Side-chain swaps in a nanobody against a Dabb family protein

A binder for this site on a Dabb family protein from Bacillota has to cover a chemically mixed surface. Nonpolar side chains lie among lysines, aspartates and amides, so burying the greasy parts must be reconciled with finding partners for the polar ones. All effects on binding described here are estimated from modeled structures and have not been tested by experiment.

Target sequence: MKIESEVTMTHIVFFKLKESTPENQDQLAAILNKMQGKIDLVHEMEVGKDFLHSDRSFDVALIVRLDKENLDAYQNNALHCACKKEFAPLVDYSKTVDFE

Starting nanobody sequence: QVQLVESGGGSVQAGGSLRLSCAASGNTDAIFVMGWFRQGPGKEREGVASIDTVNGRTYYTDSVKGRFTISQDNAKNTIYLQMNSLKPEDTAMYFCAGSQGLNYRIVSENDYKYWGRGTQVTVSS

Folding the sequences together gives this model.
């Protein structure tokens, strides 16, 4: 068993808002950024607001890098769940990609 | 861990009603959508209804719209499925499921991580 040998993954979430307005994009981004630097499991976090607004566009992206073995712990993290409860009313749906 | 326990199944004549319950226990903080699936004899399991546990938004498959109502009691970590105007084709094992995602309008098995053991509903002619 090796503690120092971890597989790093990238977890990306694309959010579609119920109402795709700049104000709601700012609000979702602000809530997501409450997690920035606050979850020890997370190596890197980036929040981006879409500017293109095409038929294929989502409204906000969250990019998280962490060790693959910690994905379940991240999903169950108390701050992550609290933020998710706070922004859930803004979100229509989301899609994810997870890769190494 | 999360445990989902269904109850309320049984036998009823066509046109009758049943109410299913699903109690969630354990570490439920990461569950944001709950739903009902069913599997009839010789059929694949299919989504029936779902609910966003935070804001109460609901979704129904076309075959049950107007007849079934999903609801919740967050104080008890419980969801319900009120099934009215039951038909023989509603006969199935009904499963409660929980999702960590926010997509309440998608009732796909792959979106749901937690599953109950099911409760049988039988509707006779």
């Amino acid at each position: 068993m090796k503690i120092e040998s971890e597989v790093t993954m990238t977890h990306i979430v694309f959010f579609k808002l119920k109402e795709s307005t700049p104000e709601n994009q700012d609000q979702l981004a602000a809530i997501l950024n409450k997690m920035q630097g606050k979850i020890d499991l997370v190596h890197e976090m980036e929040v981006g607001k879409d500017f293109l607004h095409s038929d294929r566009s989502f409204d906000v992206a969250l990019i998280v890098r962490l060790d693959k073995e910690n994905l379940d712990a991240y999903q169950n993290n108390a701050l992550h769940c609290a933020c998710k409860k706070e922004f859930a009313p803004l979100v229509d749906y989301s899609k994810t990609v997870d890769f190494e | 861990q999360v445990q989902l326990v269904e109850s309320g199944g049984g036998s009823v004549q066509a046109g009758g009603s049943l109410r299913l319950s699903c109690a969630a226990s354990g570490n439920t903080d990461a569950i944001f959508v709950m739903g009902w699936f069913r599997q009839g004899p010789g059929k694949e399991r299919e989504g029936v209804a779902s609910i966003d546990t935070v804001n109460g938004r609901t979704y129904y498959t076309d075959s049950v719209k107007g007849r079934f109502t999903i609801s919740q009691d967050n104080a008890k970590n419980t969801i319900y499925l009120q099934m009215n105007s039951l038909k023989p084709e509603d006969t199935a094992m009904y499963f409660c499921a929980g999702s960590q995602g926010l997509n309440y309008r998608i009732v796909s098995e792959n979106d749901y991580k937690y599953w109950g053991r099911g409760t049988q509903v039988t509707v006779s002619s």

Numbering is sequential along each chain and follows no antibody scheme. In the starting model, the binder's CDR1 faces target helix residues N76, C81, K84 and K85, while CDR2 lies by A88 and P89. CDR3 stretches from target D72, across K84 and F87, to the strand running from D92 to K95. Each mutant is built on and compared with the template, meaning the best design so far. Swaps always refer to the binder.

With R57K introduced in CDR2, the predicted affinity for the target falls. Binder R57 sits near the like charge of target K18, whereas the lysine makes no lasting contact. Leaving that apparent repulsion behind brings no benefit, and the contacts do not explain the loss.

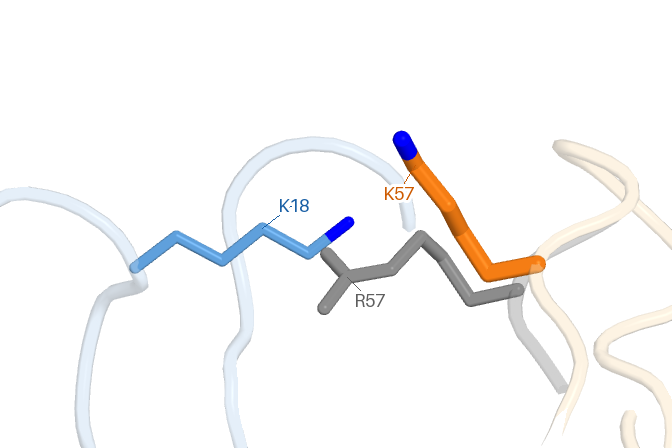
The R57K swap beside target K18, with the old side chain in gray, the new one in orange and target residues in blue. Dashes in these pictures mark polar contacts in a single prediction; the description keeps to bonds found in a majority of the models.

The V54L mutant, also in CDR2, is expected to show weaker binding than the template. Binder V54 rests against target A88 and P89, but with leucine the model finds no reliable placement. The longer side chain may be too much for a spot that suits compact valine.

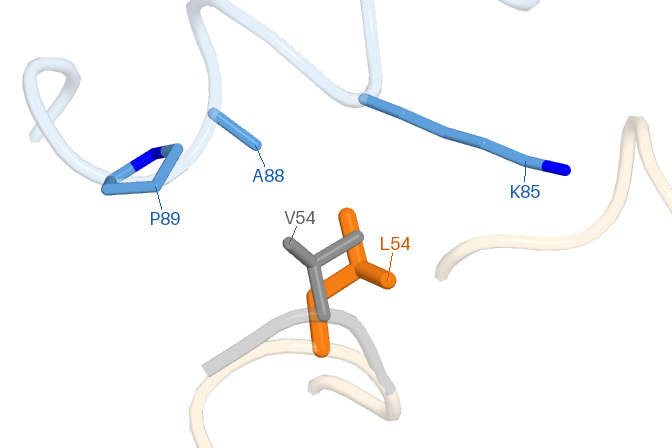
The V54L swap with target K85, A88 and P89.

For the mutant combining F32A, N55D and Y114N, one in each CDR, the predicted result is a large loss. In the template, binder F32 lies against target C81, K84 and K85, while N55 grazes K18, A88 and P89, and Y114 grazes N76. The mutant's pose is uncertain. Removing the F32 ring is a plausible cause, although the swaps cannot be separated.

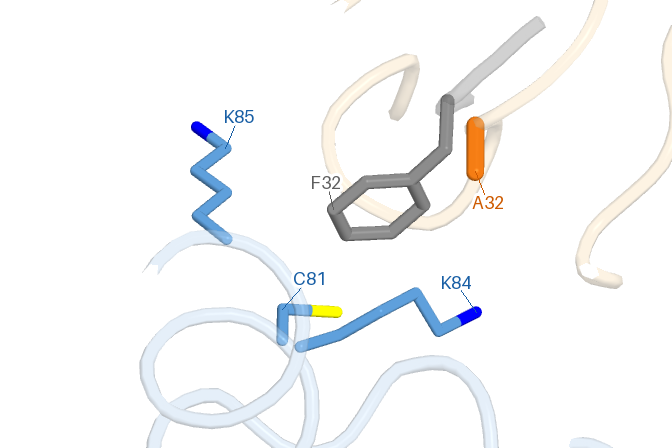
The F32A swap with target C81, K84 and K85.

After D29S and F32L in CDR1 and I106Y in CDR3, the binder is predicted to bind far more loosely. Serine cannot keep the salt bridge from binder D29 to target K85, leucine lacks the flat face of F32, and tyrosine adds bulk where I106 only brushes target K95. No dependable pose emerges, and any of these could contribute.

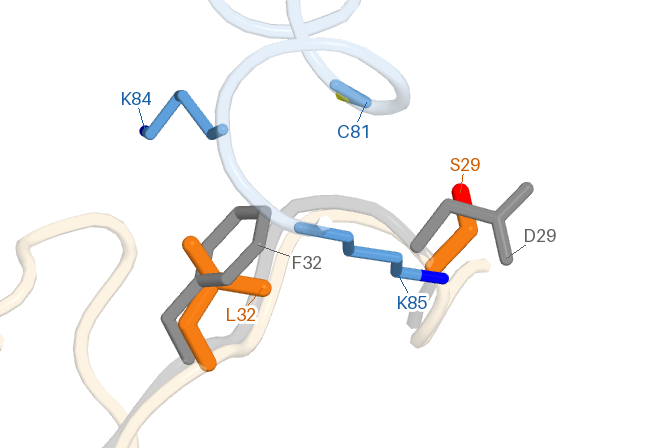
The F32L and D29S swaps with target C81, K84 and K85.

Carrying F32V and Y114K, the next mutant is predicted to bind more weakly than the template. It too lacks a settled pose. Valine may be too short to cover target C81 and the lysine stems as phenylalanine does, but the new charge at binder position 114, near target N76, could also matter.

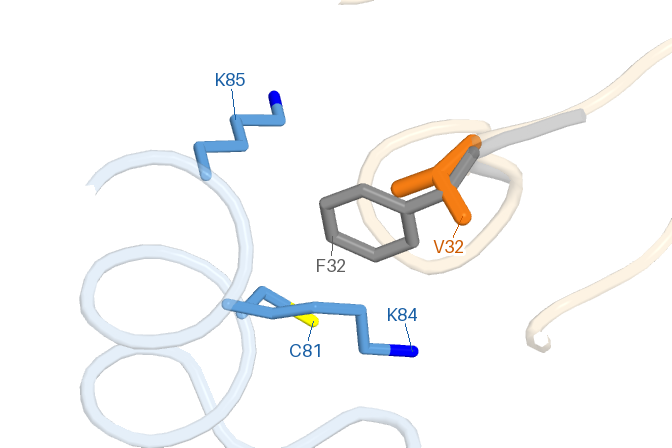
The F32V swap with target C81, K84 and K85.

Owing to A30L, L102Y and I106L together, the modeled complex weakens greatly. In the template, binder A30 touches target N76, and L102 in CDR3 nestles among K84, F87, A88 and V91. Both positions receive larger side chains, so crowding is a reasonable guess, though the mutant's placement is too doubtful to confirm it.

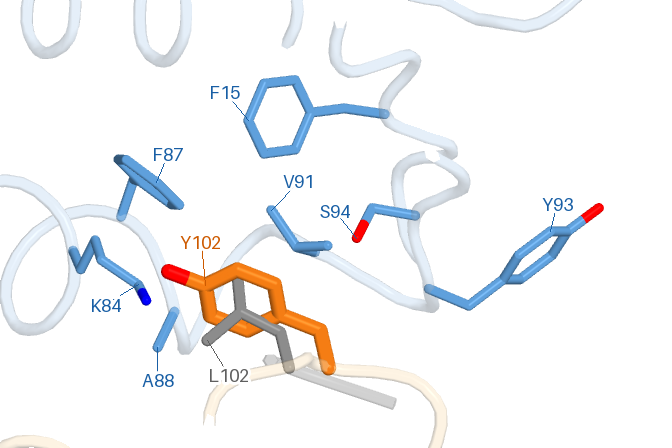
The L102Y swap with target F15, K84, F87, A88, V91, Y93 and S94.

With F32Q, Q100R and L102W introduced, predicted affinity falls sharply. The model offers no trustworthy pose. Glutamine makes the F32 contact polar, and tryptophan may overfill the space around L102. Arginine also puts a positive charge where binder Q100 forms a backbone hydrogen bond with target K84, itself positive.

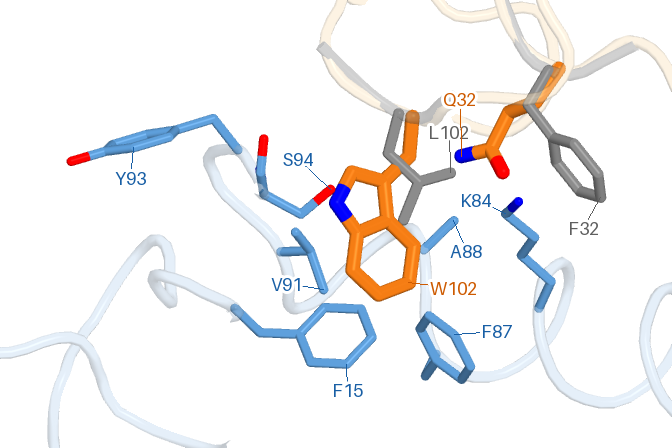
The L102W and F32Q swaps, laid onto the template's pose, with target residues including K84, F87, A88 and V91.

The N103R mutant in CDR3 is expected to show much weaker binding than the template. Binder N103 leans on target Y93 and hydrogen-bonds to the backbone of S94, whereas the arginine version cannot be placed reliably. A long, positive side chain probably sits poorly so near target K95.

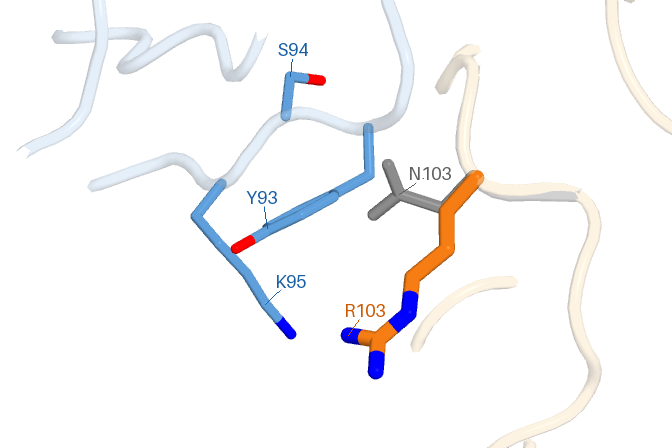
The N103R swap with target Y93, S94 and K95.

For D29E in CDR1, the predicted result is parity with the template. Glutamate preserves the salt bridge to target K85, whose flexible side chain can presumably meet either acid. Binder Q100 also comes to rest on target Q75, without evident benefit. The template keeps D29.

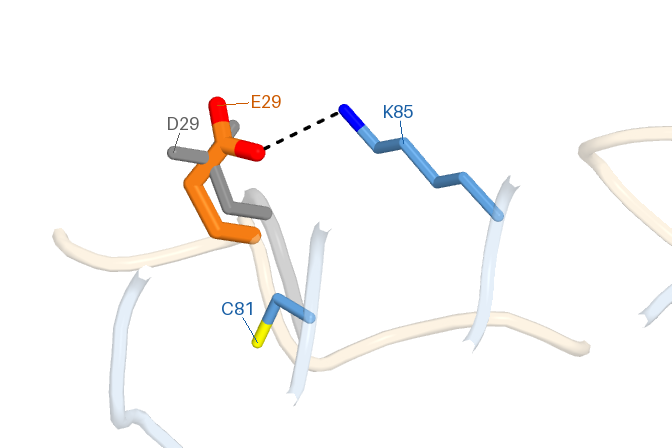
The D29E swap with target C81 and K85.

After N27S, N55I and L102R, the binder is predicted to bind far more loosely. Binder N27 has no persistent target contact and N55 only a marginal one, which casts suspicion on position 102. Arginine there would bring charge into a largely nonpolar patch beside target K84. With the pose unresolved, this remains an inference.

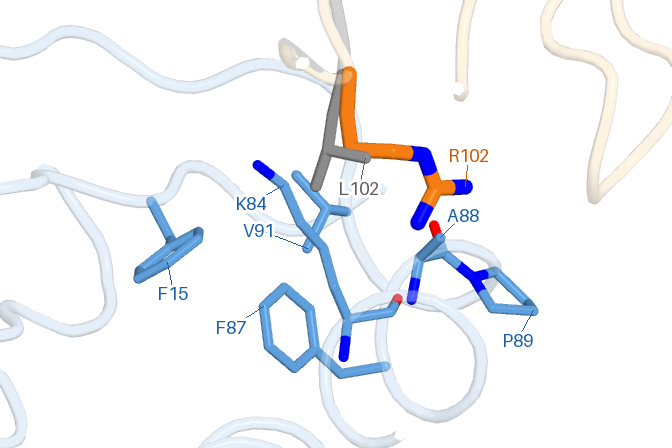
The L102R swap, laid onto the template's pose, with target F15, K84, F87, A88, P89 and V91.

Carrying N55V and N103D, the next mutant is predicted to bind more strongly than the template. Binder V55 settles against target P89, which asparagine only grazed. D103 stays on target Y93 and trades the hydrogen bond to S94 for a salt bridge with K95, consistent with the poor showing of arginine there. Binder Q100 also gains contact with target Q75. Either swap could account for the gain, and both enter the new template.

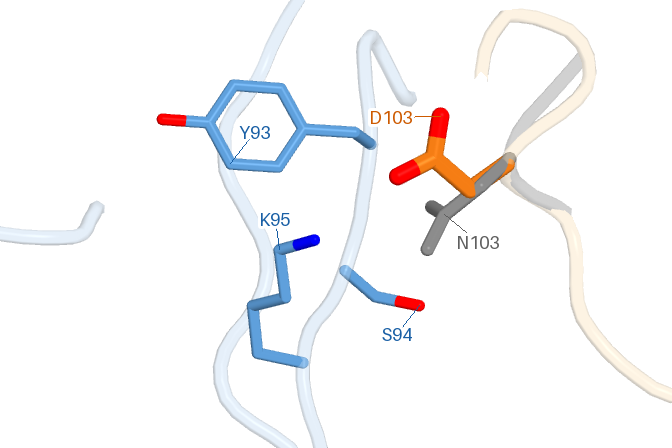
The N103D swap with target Y93, S94 and K95.

Owing to L102V and Y114F together, the modeled complex weakens greatly. Binder L102 presses against target K84, F87 and V91, but valine only skims these residues and S94. F114 loses the faint contact that tyrosine had with target N76. An underfilled space at 102 seems the likelier cause, though neither swap is examined alone.

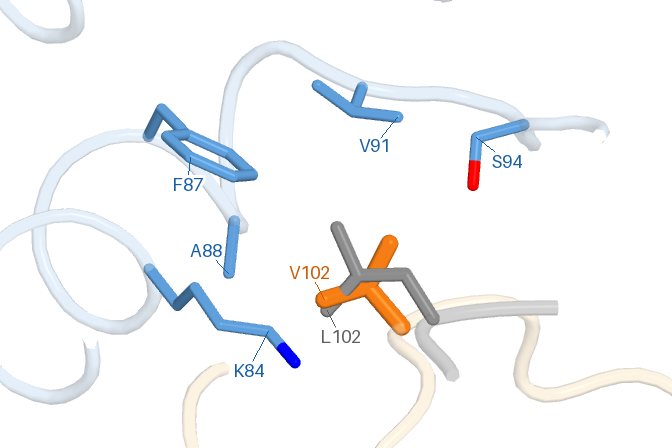
The L102V swap with target K84, F87, A88, V91 and S94.

With A30S, Q100Y and G101S introduced, predicted affinity rises. Binder S30 stays against target N76 and adds a hydrogen bond to it. Y100 retains the contact with target Q75 and the backbone hydrogen bond to K84, while forming new hydrogen bonds to D72 and N76. Position 101 has no steady target contact before or after. The new hydroxyls appear to suit this polar stretch of helix, and all three swaps are carried forward.

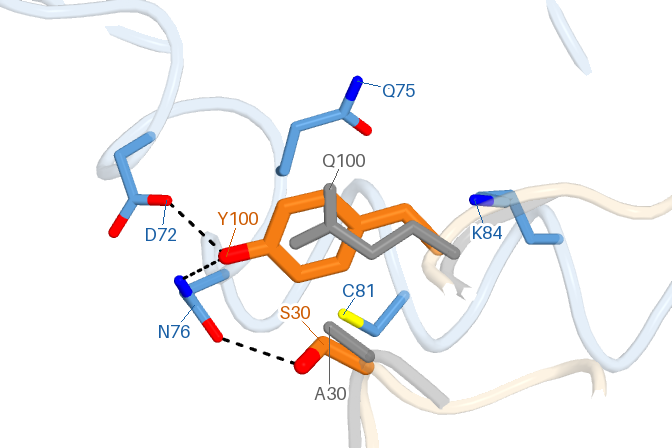
The Q100Y and A30S swaps with target D72, Q75, N76, C81 and K84.

The L102I mutant is expected to show stronger binding than the template. Leucine in this template contacts target K84 and F87, and isoleucine reaches V91 as well. In CDR2, binder V54 gains contact with target K85 and P89, and R57 hydrogen-bonds to the backbone of A88. Since size is unchanged, the different branching probably seats the binder better. This mutant becomes the template.

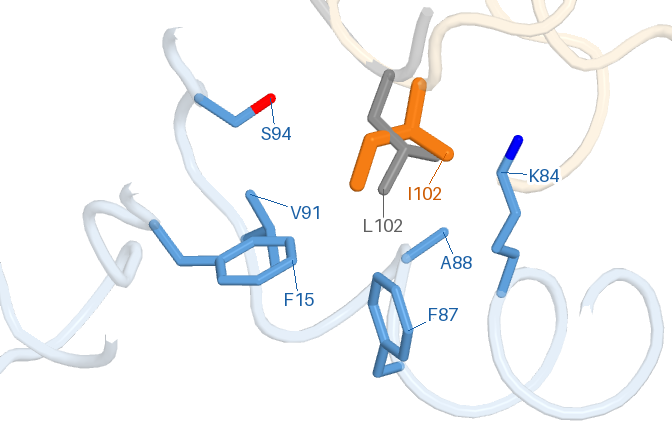
The L102I swap with target F15, K84, F87, A88, V91 and S94.

For Y100Q, which restores the original residue, the predicted result is a large loss. Glutamine keeps the backbone hydrogen bond to target K84, but gives up tyrosine's hydrogen bonds to D72 and N76 and its packing against D72, Q75 and N76. This lone swap shows that the Y100 side chain matters in the current model.

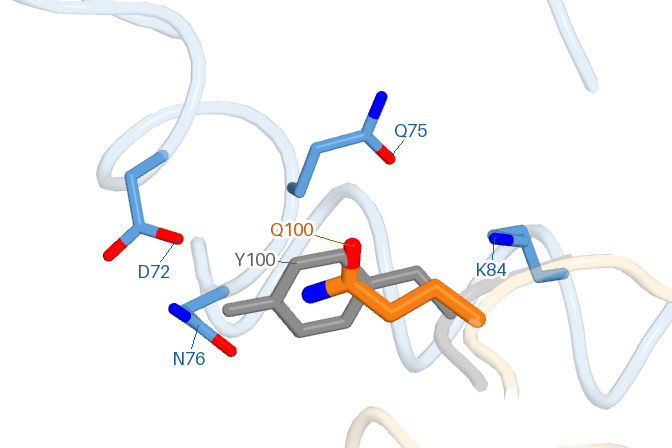
The Y100Q swap with target D72, Q75, N76 and K84.

After Y100H and R105H, both in CDR3, the binder is predicted to bind about as before. H100 keeps contact with target Q75 and the backbone bond to K84, but not the hydrogen bonds to D72 and N76. H105 lies against target D92 in place of arginine's salt bridge, and binder D103 gains a hydrogen bond to the backbone of S94. A ring at 100 may matter more than its hydroxyl, although compensation from the other changes is possible. The template is unchanged.

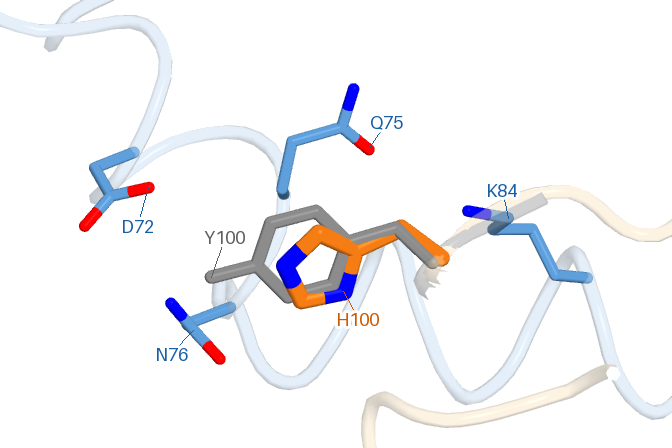
The Y100H swap with target D72, Q75, N76 and K84.

The best design overall carries A30S, N55V, Q100Y, G101S, L102I and N103D. It is predicted to bind far better than the starting nanobody, and its interface is modeled with confidence.

Final nanobody sequence: QVQLVESGGGSVQAGGSLRLSCAASGNTDSIFVMGWFRQGPGKEREGVASIDTVVGRTYYTDSVKGRFTISQDNAKNTIYLQMNSLKPEDTAMYFCAGSYSIDYRIVSENDYKYWGRGTQVTVSS

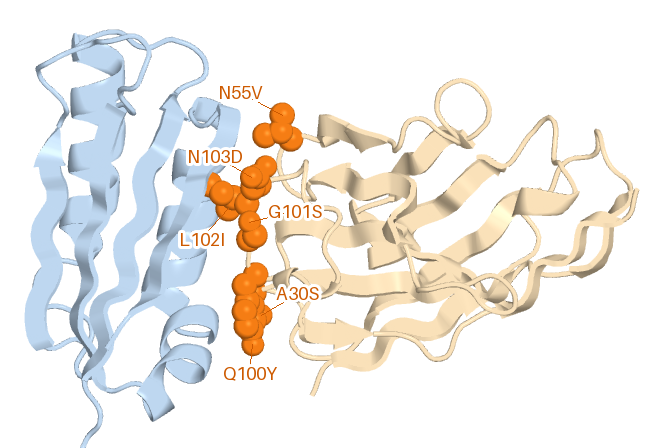
The whole final complex, with the target in pale blue, the binder in pale orange and side chains that differ from the start as orange spheres.

Against this target, the predictions favor a closely fitted nonpolar center with polar partners around it. Binder position 102 does best with isoleucine against target K84, F87 and V91. Position 100 favors a ring, with tyrosine reaching target D72, Q75 and N76 and histidine tolerated alongside R105H. F32 is worth keeping over target C81, K84 and K85, since every mutant replacing it fares worse, though each carries other swaps. Valines at 54 and 55 suit the surface around target P89.

At the edges, the favored design pairs binder S30 with target N76, R105 with D92 and K113 with D72, although the R105 salt bridge may be dispensable. Binder R57 hydrogen-bonds to the backbone of target A88 and V91 despite the nearby K18. Either acid serves at position 29. Aspartate is compatible with 103, but its salt bridge to target K95 does not persist in the final model.

The predictions argue against arginine at 103, leucine at 54, lysine at 57 and a return to glutamine at 100. Less directly, because the evidence comes from combined swaps, they also disfavor replacing Y114 or putting a smaller, aromatic or charged side chain at 102.